Student: The target is RNA 2',3'-cyclic phosphodiesterase from Burkholderiaceae.

Target sequence: MARLFVAIQPPAALVADLLRIVPAQHGIRPTMAAQLHLTLRFLGEQDDPTAVRIERVLSEVAAPSVVLQVKGVGRFRGRQGAILWAGLEASAPMQALVDAITAALEREGIPPERRRFWPHLTLARCRPEVPEHVLRDWLAARRALSLPACTIDRFVLFESVLDRQGARHVARAVYPLVANGPDRCPQR

Starting minibinder sequence: SKLAEEYNIAADAFEEDFDELIDEYGGGEISARQLILSAKAMIRLLKEDGLYNDELKAVFDEMFALADNSKSGEVPFEDFSKKYEKLIKVMRSQ

Computed backbone of the complex, before any changes:
């Protein structure tokens, strides 16, 4: 059994900038730098033969490079506390990548997600005891958050491994995205 | 107290793992299939560590009952979350 998700891993500089804005507050736990990501598709628990098929079929995805543009912050408050997140500007290339992943997975009998794609980066989790005014004040201070855009040249199939140290993410495969036309930046 | 520490370490790991499920399913539903597979993954880890017992089995049986009683093949994530919280409490009480 393997818990799988398909994601974009932001560059280290963007991760550092994002984690710097997380409030220093008792009960607020920042996302670990190594785990900060944009989920393109959550697959949940899969048996090993299915995980191999997913890994293989995702190699057939061909999509252009995606631009990450951070735009603002928000929160989602539920029964388990709150999640603080950074918003990402939606784009046609990002949606095309999600659609291509969905189509590839459908060929292997894995149905589309029921929810609309919602591009965001989870920055922190807040325990239920964190007062709402703390979150409200942070949101107001960061309402117009904008960071330099960054171009993404790959996406990753991650396995979330549960062990005694907690959850950690292991890259099972890395898939290239196609550089855009004449105006593209050089690859690394 | 060594055994109690092992249960607390496992509970911390399970809470961290559940944060991912909250991120993906919070406010919505989890399929009965995914609920069962998540529960089986936790049981496997507990068994590998020698921590699985009848008290924990009873909580996992409640989780499986949520899946078995599902008419749509979907379980409200809030209902799964309540059983998950109960599991953590039972683990920390060992």
């Amino acid at each position: 059994m393997a818990r799988l998700f398909v994601a974009i891993q932001p560059p280290a500089a963007l991760v550092a900038d994002l984690l710097r804005i997380v409030p220093a507050q008792h009960g607020i736990r920042p996302t670990m730098a190594a785990q900060l990501h944009l989920t393109l598709r959550f697959l949940g628990e899969q048996d090993d033969p299915t995980a191999v098929r997913i890994e293989r079929v995702l190699s057939e995805v061909a999509a252009p490079s995606v631009v990450l543009q951070v735009k603002g912050v928000g929160r989602f408050r539920g029964r388990q506390g709150a999640i603080l997140w950074a918003g990402l500007e939606a784009s046609a290339p990002m949606q095309a990548l999600v659609d291509a992943i969905t189509a590839a997975l459908e060929r292997e009998g894995i149905p589309p997600e029921r929810r609309r794609f919602w591009p965001h980066l989870t920055l922190a989790r807040c325990r239920p005891e964190v007062p709402e005014h703390v979150l409200r004040d942070w949101l107001a201070a960061r309402r117009a958050l904008s960071l330099p855009a960054c171009t993404i040249d790959r996406f990753v199939l991650f396995e979330s491994v549960l062990d005694r140290q907690g959850a950690r993410h292991v890259a099972r495969a890395v898939y290239p995205l196609v550089a855009n036309g004449p105006d593209r930046c050089p690859q690394r | 107290s060594k055994l109690a520490e092992e249960y607390n370490i496992a509970a911390d790991a399970f809470e961290e793992d559940f944060d991912e499920l909250i991120d993906e399913y919070g406010g919505g539903e989890i399929s009965a299939r995914q609920l069962i597979l998540s529960a089986k993954a936790m049981i496997r880890l507990l068994k590998e560590d020698g921590l699985y017992n009848d008290e924990l089995k009873a909580v996992f049986d409640e989780m499986f009952a949520l899946a078995d009683n599902s008419k749509s093949g979907e379980v409200p994530f809030e209902d799964f979350s309540k059983k998950y919280e109960k599991l953590i409490k039972v683990m920390r009480s060992q």

Tutor: All the structures and binding effects we discuss are predicted, and none is measured.

Student: Would swapping the starting design for the E24D variant improve our hit against the target?

Tutor: No, it's predicted to be a lateral change. In the binder's first helix, E24 hydrogen-bonds to target T39 but sits near the similarly charged E113. The shorter aspartate gives up both, while keeping contact with target F42 and a backbone hydrogen bond to R115. The lost bond and the relieved repulsion may cancel. The starting design remains the parent, our best so far.

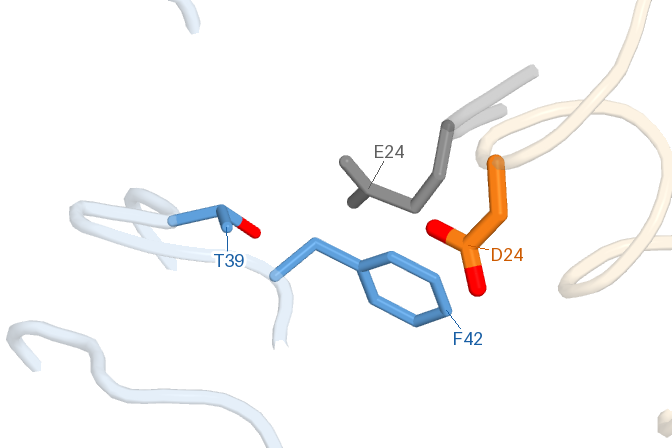
E24D beside target T39 and F42, with the old side chain in gray, the new one in orange and target residues in blue. Here and below, any dashes link polar atoms that lie close in one sampled model; the text goes by what most predictions agree on, which may be fewer bonds.

Student: Is S81H an upgrade?

Tutor: Yes, a predicted upgrade. In the binder's fourth helix, serine hydrogen-bonds to target Q80, whereas histidine rests against that residue. The ring's broader surface may be what helps, even though binder I22 loses its contact with Q80 and binder E85 its salt bridge to target R79. S81H joins the parent.

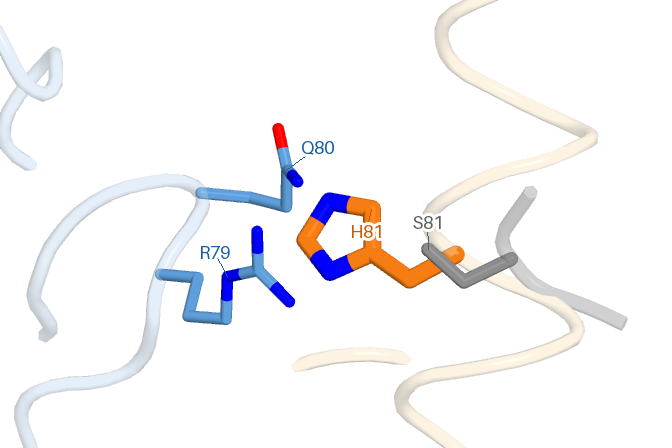
S81H with target R79 and Q80.

Student: I'm planning to introduce F14D. What happens to binding?

Tutor: Predicted binding decreases sharply. F14, in the binder's first helix, lies against target L162. With aspartate there, the binder cannot be placed reliably on the target, so its new contacts are unknown. A small, charged side chain is presumably a poor replacement for an aromatic ring covering a hydrophobic leucine. We keep F14.

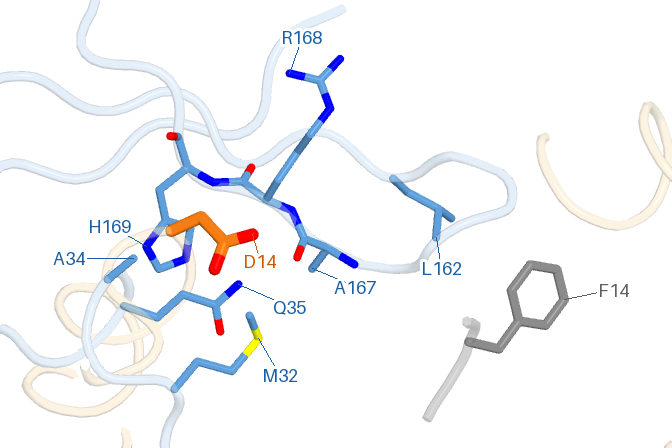
F14D laid onto the parent's pose, with target residues including L162, A167 and H169.

Student: I was wondering whether D17E makes this a weaker binder of the target.

Tutor: Yes, it's predicted to be weaker. D17, in the binder's first helix, touches target L162 and holds R3 through both a salt bridge and a backbone hydrogen bond. Glutamate keeps the L162 contact and the salt bridge, but loses the hydrogen bond and brings its charge close to target E45. The charge seems suitable, but the extra reach does not. D17 stays.

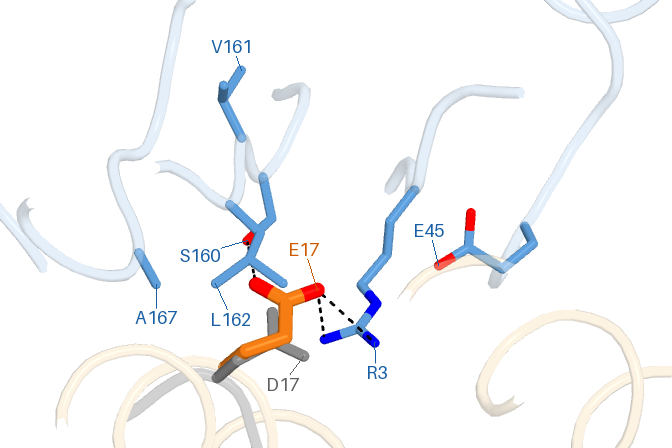
D17E among target residues including R3, E45 and L162.

Student: Would swapping the parent for the L21A variant improve our hit?

Tutor: No, it's a large predicted setback. L21, in the binder's first helix, nestles against target R3 and F42, and the alanine variant has no dependable bound arrangement. I infer that a lone methyl group leaves too much space unfilled beside the aromatic ring and the arginine's hydrocarbon stem. The parent keeps its leucine.

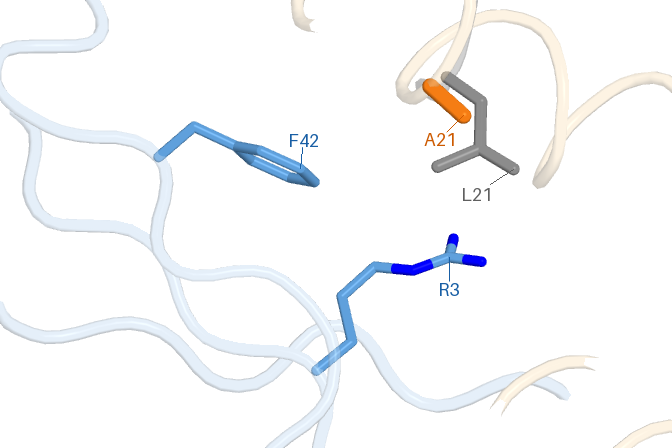
L21A with target R3 and F42.

Student: Is E78D an upgrade?

Tutor: No, more of a sidegrade in the predictions. In the parent, E78 of the fourth helix only grazes target R79, and the shorter aspartate makes no lasting contact with the target. Opposite charges can look promising, but there is apparently little interaction here to lose. The parent is unchanged.

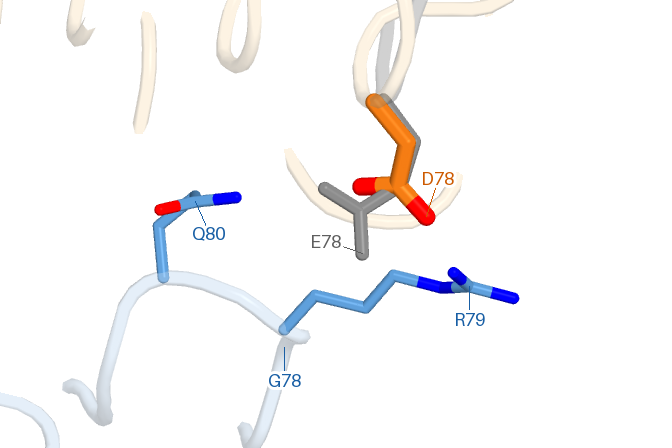
E78D with target G78, R79 and Q80.

Student: Suppose I introduce E78W instead. What happens to binding?

Tutor: Binding is expected to decrease. Tryptophan leans on target R79, which glutamate only brushes, so the contacts don't explain the decline. Since aspartate is tolerated, losing the negative charge or adding so much bulk might be responsible. More contact is not automatically better, and E78 stays.

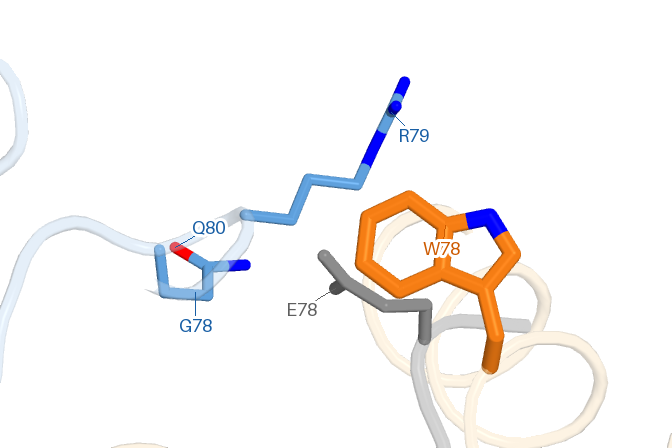
E78W with target G78, R79 and Q80.

Student: Could you tell me whether E15Q makes this a weaker binder?

Tutor: Not weaker, just equivalent, as modelled. E15, in the binder's first helix, forms a salt bridge with target R127, while the neutral glutamine settles against target R29 instead. Either the bridge contributes little, as is common for charge pairs exposed to water, or the new contact compensates. The substitution isn't carried forward.

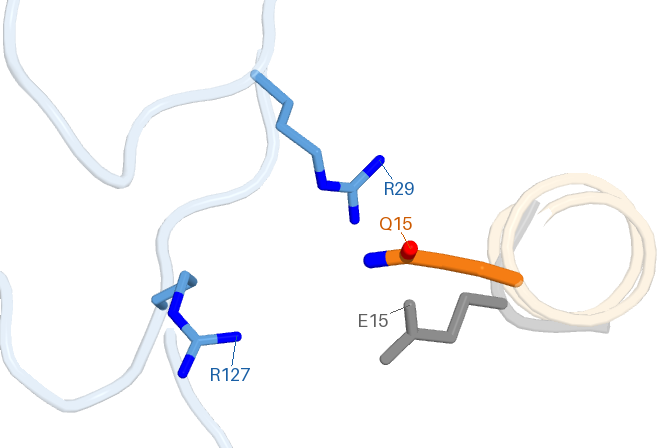
E15Q with target R29 and R127.

Student: Would replacing the parent with the Q34E variant improve our hit?

Tutor: No, the prediction is a setback. Q34, in the binder's second helix, sits against target G44 and E45 and hydrogen-bonds to the E45 backbone. Glutamate retains those contacts in the model but puts a negative charge beside that of E45. With the shape nearly identical, repulsion is the likely cost. We keep the neutral amide.

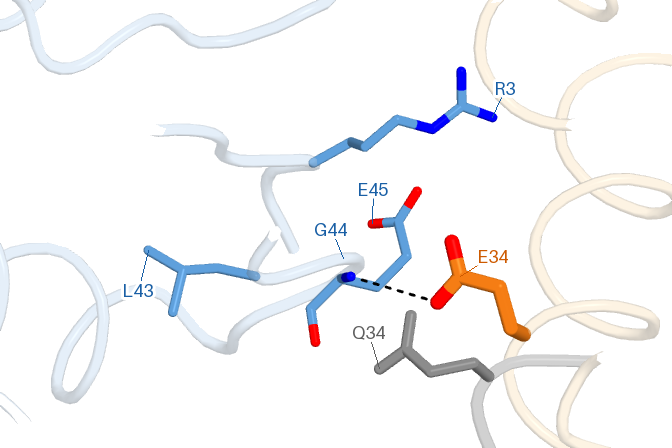
Q34E with target R3, L43, G44 and E45.

Student: Is Y25I together with G26F an upgrade?

Tutor: No, a predicted downgrade. At the end of the binder's first helix, isoleucine preserves the tyrosine's contact with target F42 and adds a backbone hydrogen bond to R115. In the adjoining loop, phenylalanine meets target F76, which glycine hardly reaches. Other gains appear too, including a salt bridge from binder R33 to target D47. However, binder D17 loses its backbone hydrogen bond to target R3, and binder L21 no longer touches R3. Those losses may outweigh the gains, though this step cannot assign blame to either substitution. Neither is kept.

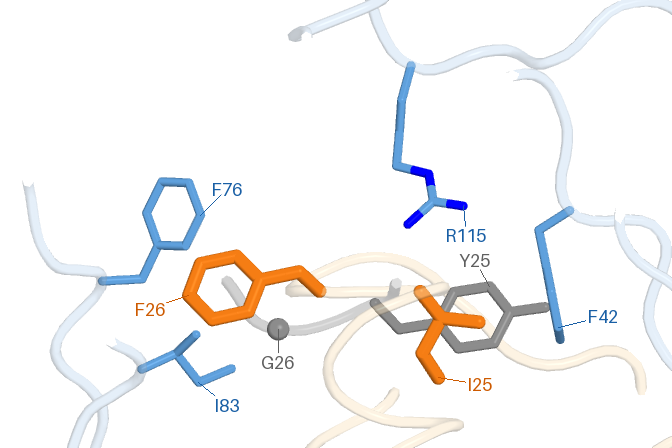
Y25I and G26F with target F42, F76, I83 and R115.

Student: I'm planning to introduce E24Q and Y84F. What happens to binding?

Tutor: Predicted binding increases. Binder Q24 keeps the contact with target F42 and the backbone hydrogen bond to R115. It gives up the salt bridge that E24 makes with R115 in the parent, but turns an unfavorable approach to target E113 into a hydrogen bond. Aspartate also avoids that repulsion without gaining this bond, which may explain the different outcomes. Position 84, in the binder's fourth helix, has no persistent target contact with either ring, but could affect the binder's own structure. The credit belongs to the pair, and both join the parent.

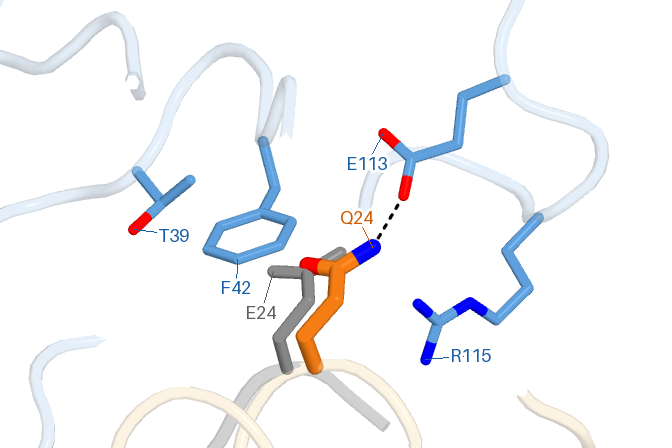
E24Q with target T39, F42, E113 and R115.

Student: I was wondering whether L37H with S38K makes this a weaker binder.

Tutor: Yes, much weaker by prediction. Both sit in the binder's second helix. Histidine keeps the leucine's contacts with target M1 and E45 and adds a hydrogen bond to E45. Lysine replaces a serine that only skims target R3 and E45, and sets a positive charge near R3. Binder Q24 also loses its bond to target E113, and binder Q34 its contact with target G44. Repulsion and disturbed packing are plausible causes, but the two substitutions aren't separated. The parent stands.

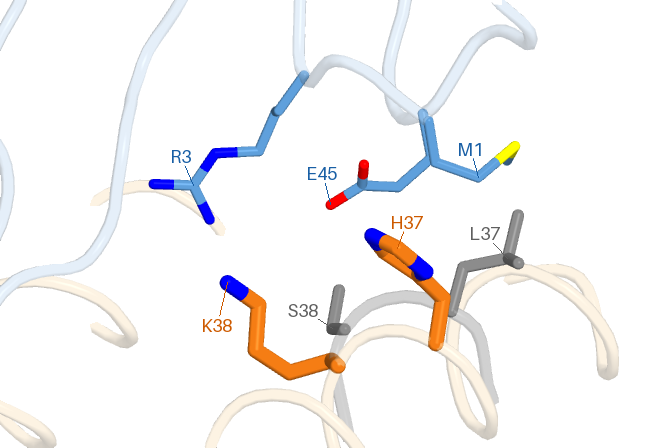
L37H and S38K with target M1, R3 and E45.

Student: Would swapping the parent for the I22E variant improve our hit?

Tutor: No, it's a computed setback. I22, in the binder's first helix, makes only glancing contact with target I83, while glutamate hydrogen-bonds to the backbone of target R79. That gain doesn't account for the result. Perhaps the bond fails to repay the cost of drawing a charged group away from water. I22 stays.

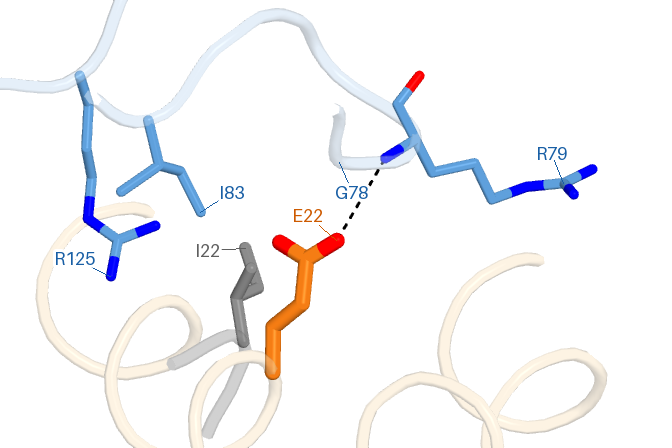
I22E with target G78, R79, I83 and R125.

Student: Is D17P an upgrade?

Tutor: No, it's predicted to be a large downgrade. Proline retains the backbone hydrogen bond to target R3 and touches L162 and A167, but cannot form the aspartate's salt bridge with R3. The binder's second helix also loses some packing against target E45, D163 and R164. Proline tends to distort helices, which may compound the missing charge. Together with D17E, this suggests that both charge and geometry matter here, and we keep aspartate.

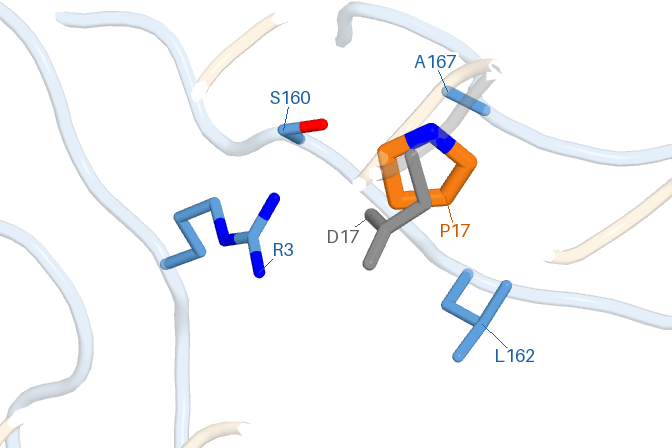
D17P with target R3, S160, L162 and A167.

Student: Say I introduce A41R. What happens to binding?

Tutor: Predicted binding increases greatly. A41, in the binder's second helix, scarcely reaches target L162. Arginine extends along target R3 and L162, forms a salt bridge with E45 and hydrogen-bonds to the backbone of S160. It does bring a positive charge near R3, as K38 does in the earlier pair, but here the packing and polar partners appear to more than compensate. A41R joins the parent.

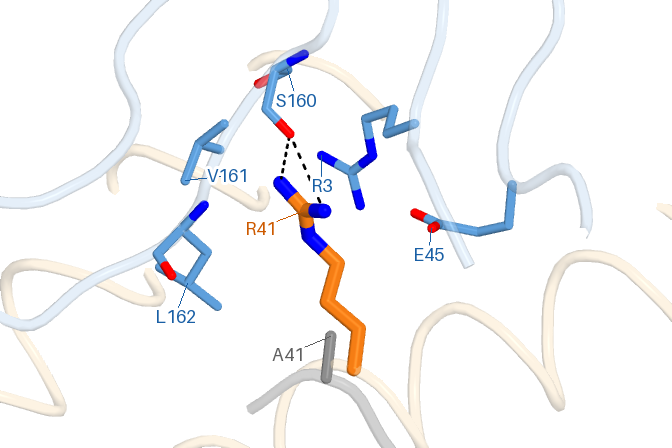
A41R with target R3, E45, S160, V161 and L162.

Student: Might you tell me whether D19K with D23I makes this a weaker binder?

Tutor: Not weaker, just equivalent in the predictions. In the binder's first helix, D19 forms salt bridges with target R29 and R125, and D23 also pairs with R125. These disappear: lysine stays against R125 despite their like charges, and isoleucine lies against target I83 and T122. Binder E16 gains a salt bridge to R125 while losing its bond to the target A167 backbone, among other shifts. The new packing and replacement bridge may offset the losses, so neither substitution need be neutral alone. The parent is retained.

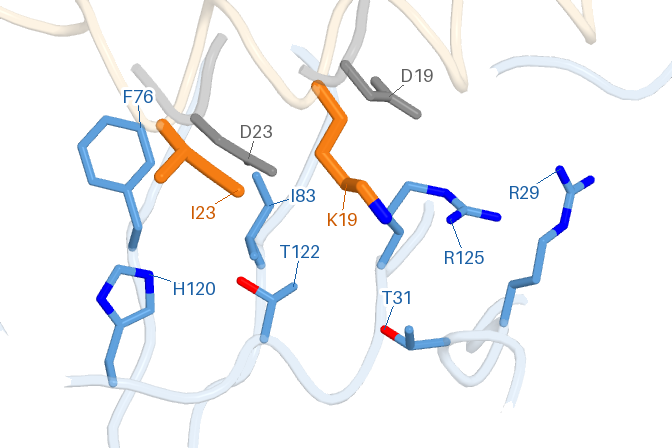
D19K and D23I among target residues including R29, I83, T122 and R125.

Student: Which design is best overall?

Tutor: The one carrying E24Q, A41R, S81H and Y84F, which is predicted to bind far better than the start and has a confidently modelled interface.

Its sequence is: SKLAEEYNIAADAFEEDFDELIDQYGGGEISARQLILSAKRMIRLLKEDGLYNDELKAVFDEMFALADNSKSGEVPFEDFHKKFEKLIKVMRSQ

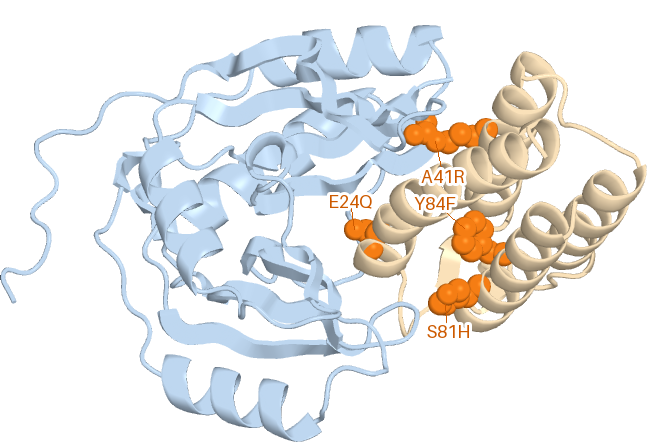
The whole final complex, with the target in pale blue, the binder in pale orange and side chains that differ from the start as orange spheres.

Student: So what does this target want from a binder?

Tutor: The predictions favor an interface carried by the binder's first two helices. The first needs substantial hydrophobic side chains, with F14 against target L162 and L21 against target R3 and F42, plus a short acid, D17, paired with R3. Binder E20 also bridges to R3, though no step tests it. On the second helix, the favored residues are a neutral Q34 beside target E45 and a long, positive R41 reaching E45, S160 and L162. Elsewhere, histidine is preferred to serine at binder position 81, and Q24, which bonds to target E113, is favored in combination with F84.

The predictions argue against shrinking the hydrophobic anchors, lengthening D17 or replacing it with proline, adding acids at binder positions 22 or 34, and putting tryptophan at 78. They also disfavor Y25I with G26F, and L37H with S38K. Some salt bridges, such as those from binder positions 15, 19 and 23, appear exchangeable for other contacts, whereas the side chains gathered around target R3, F42, E45 and L162 look the most important to preserve.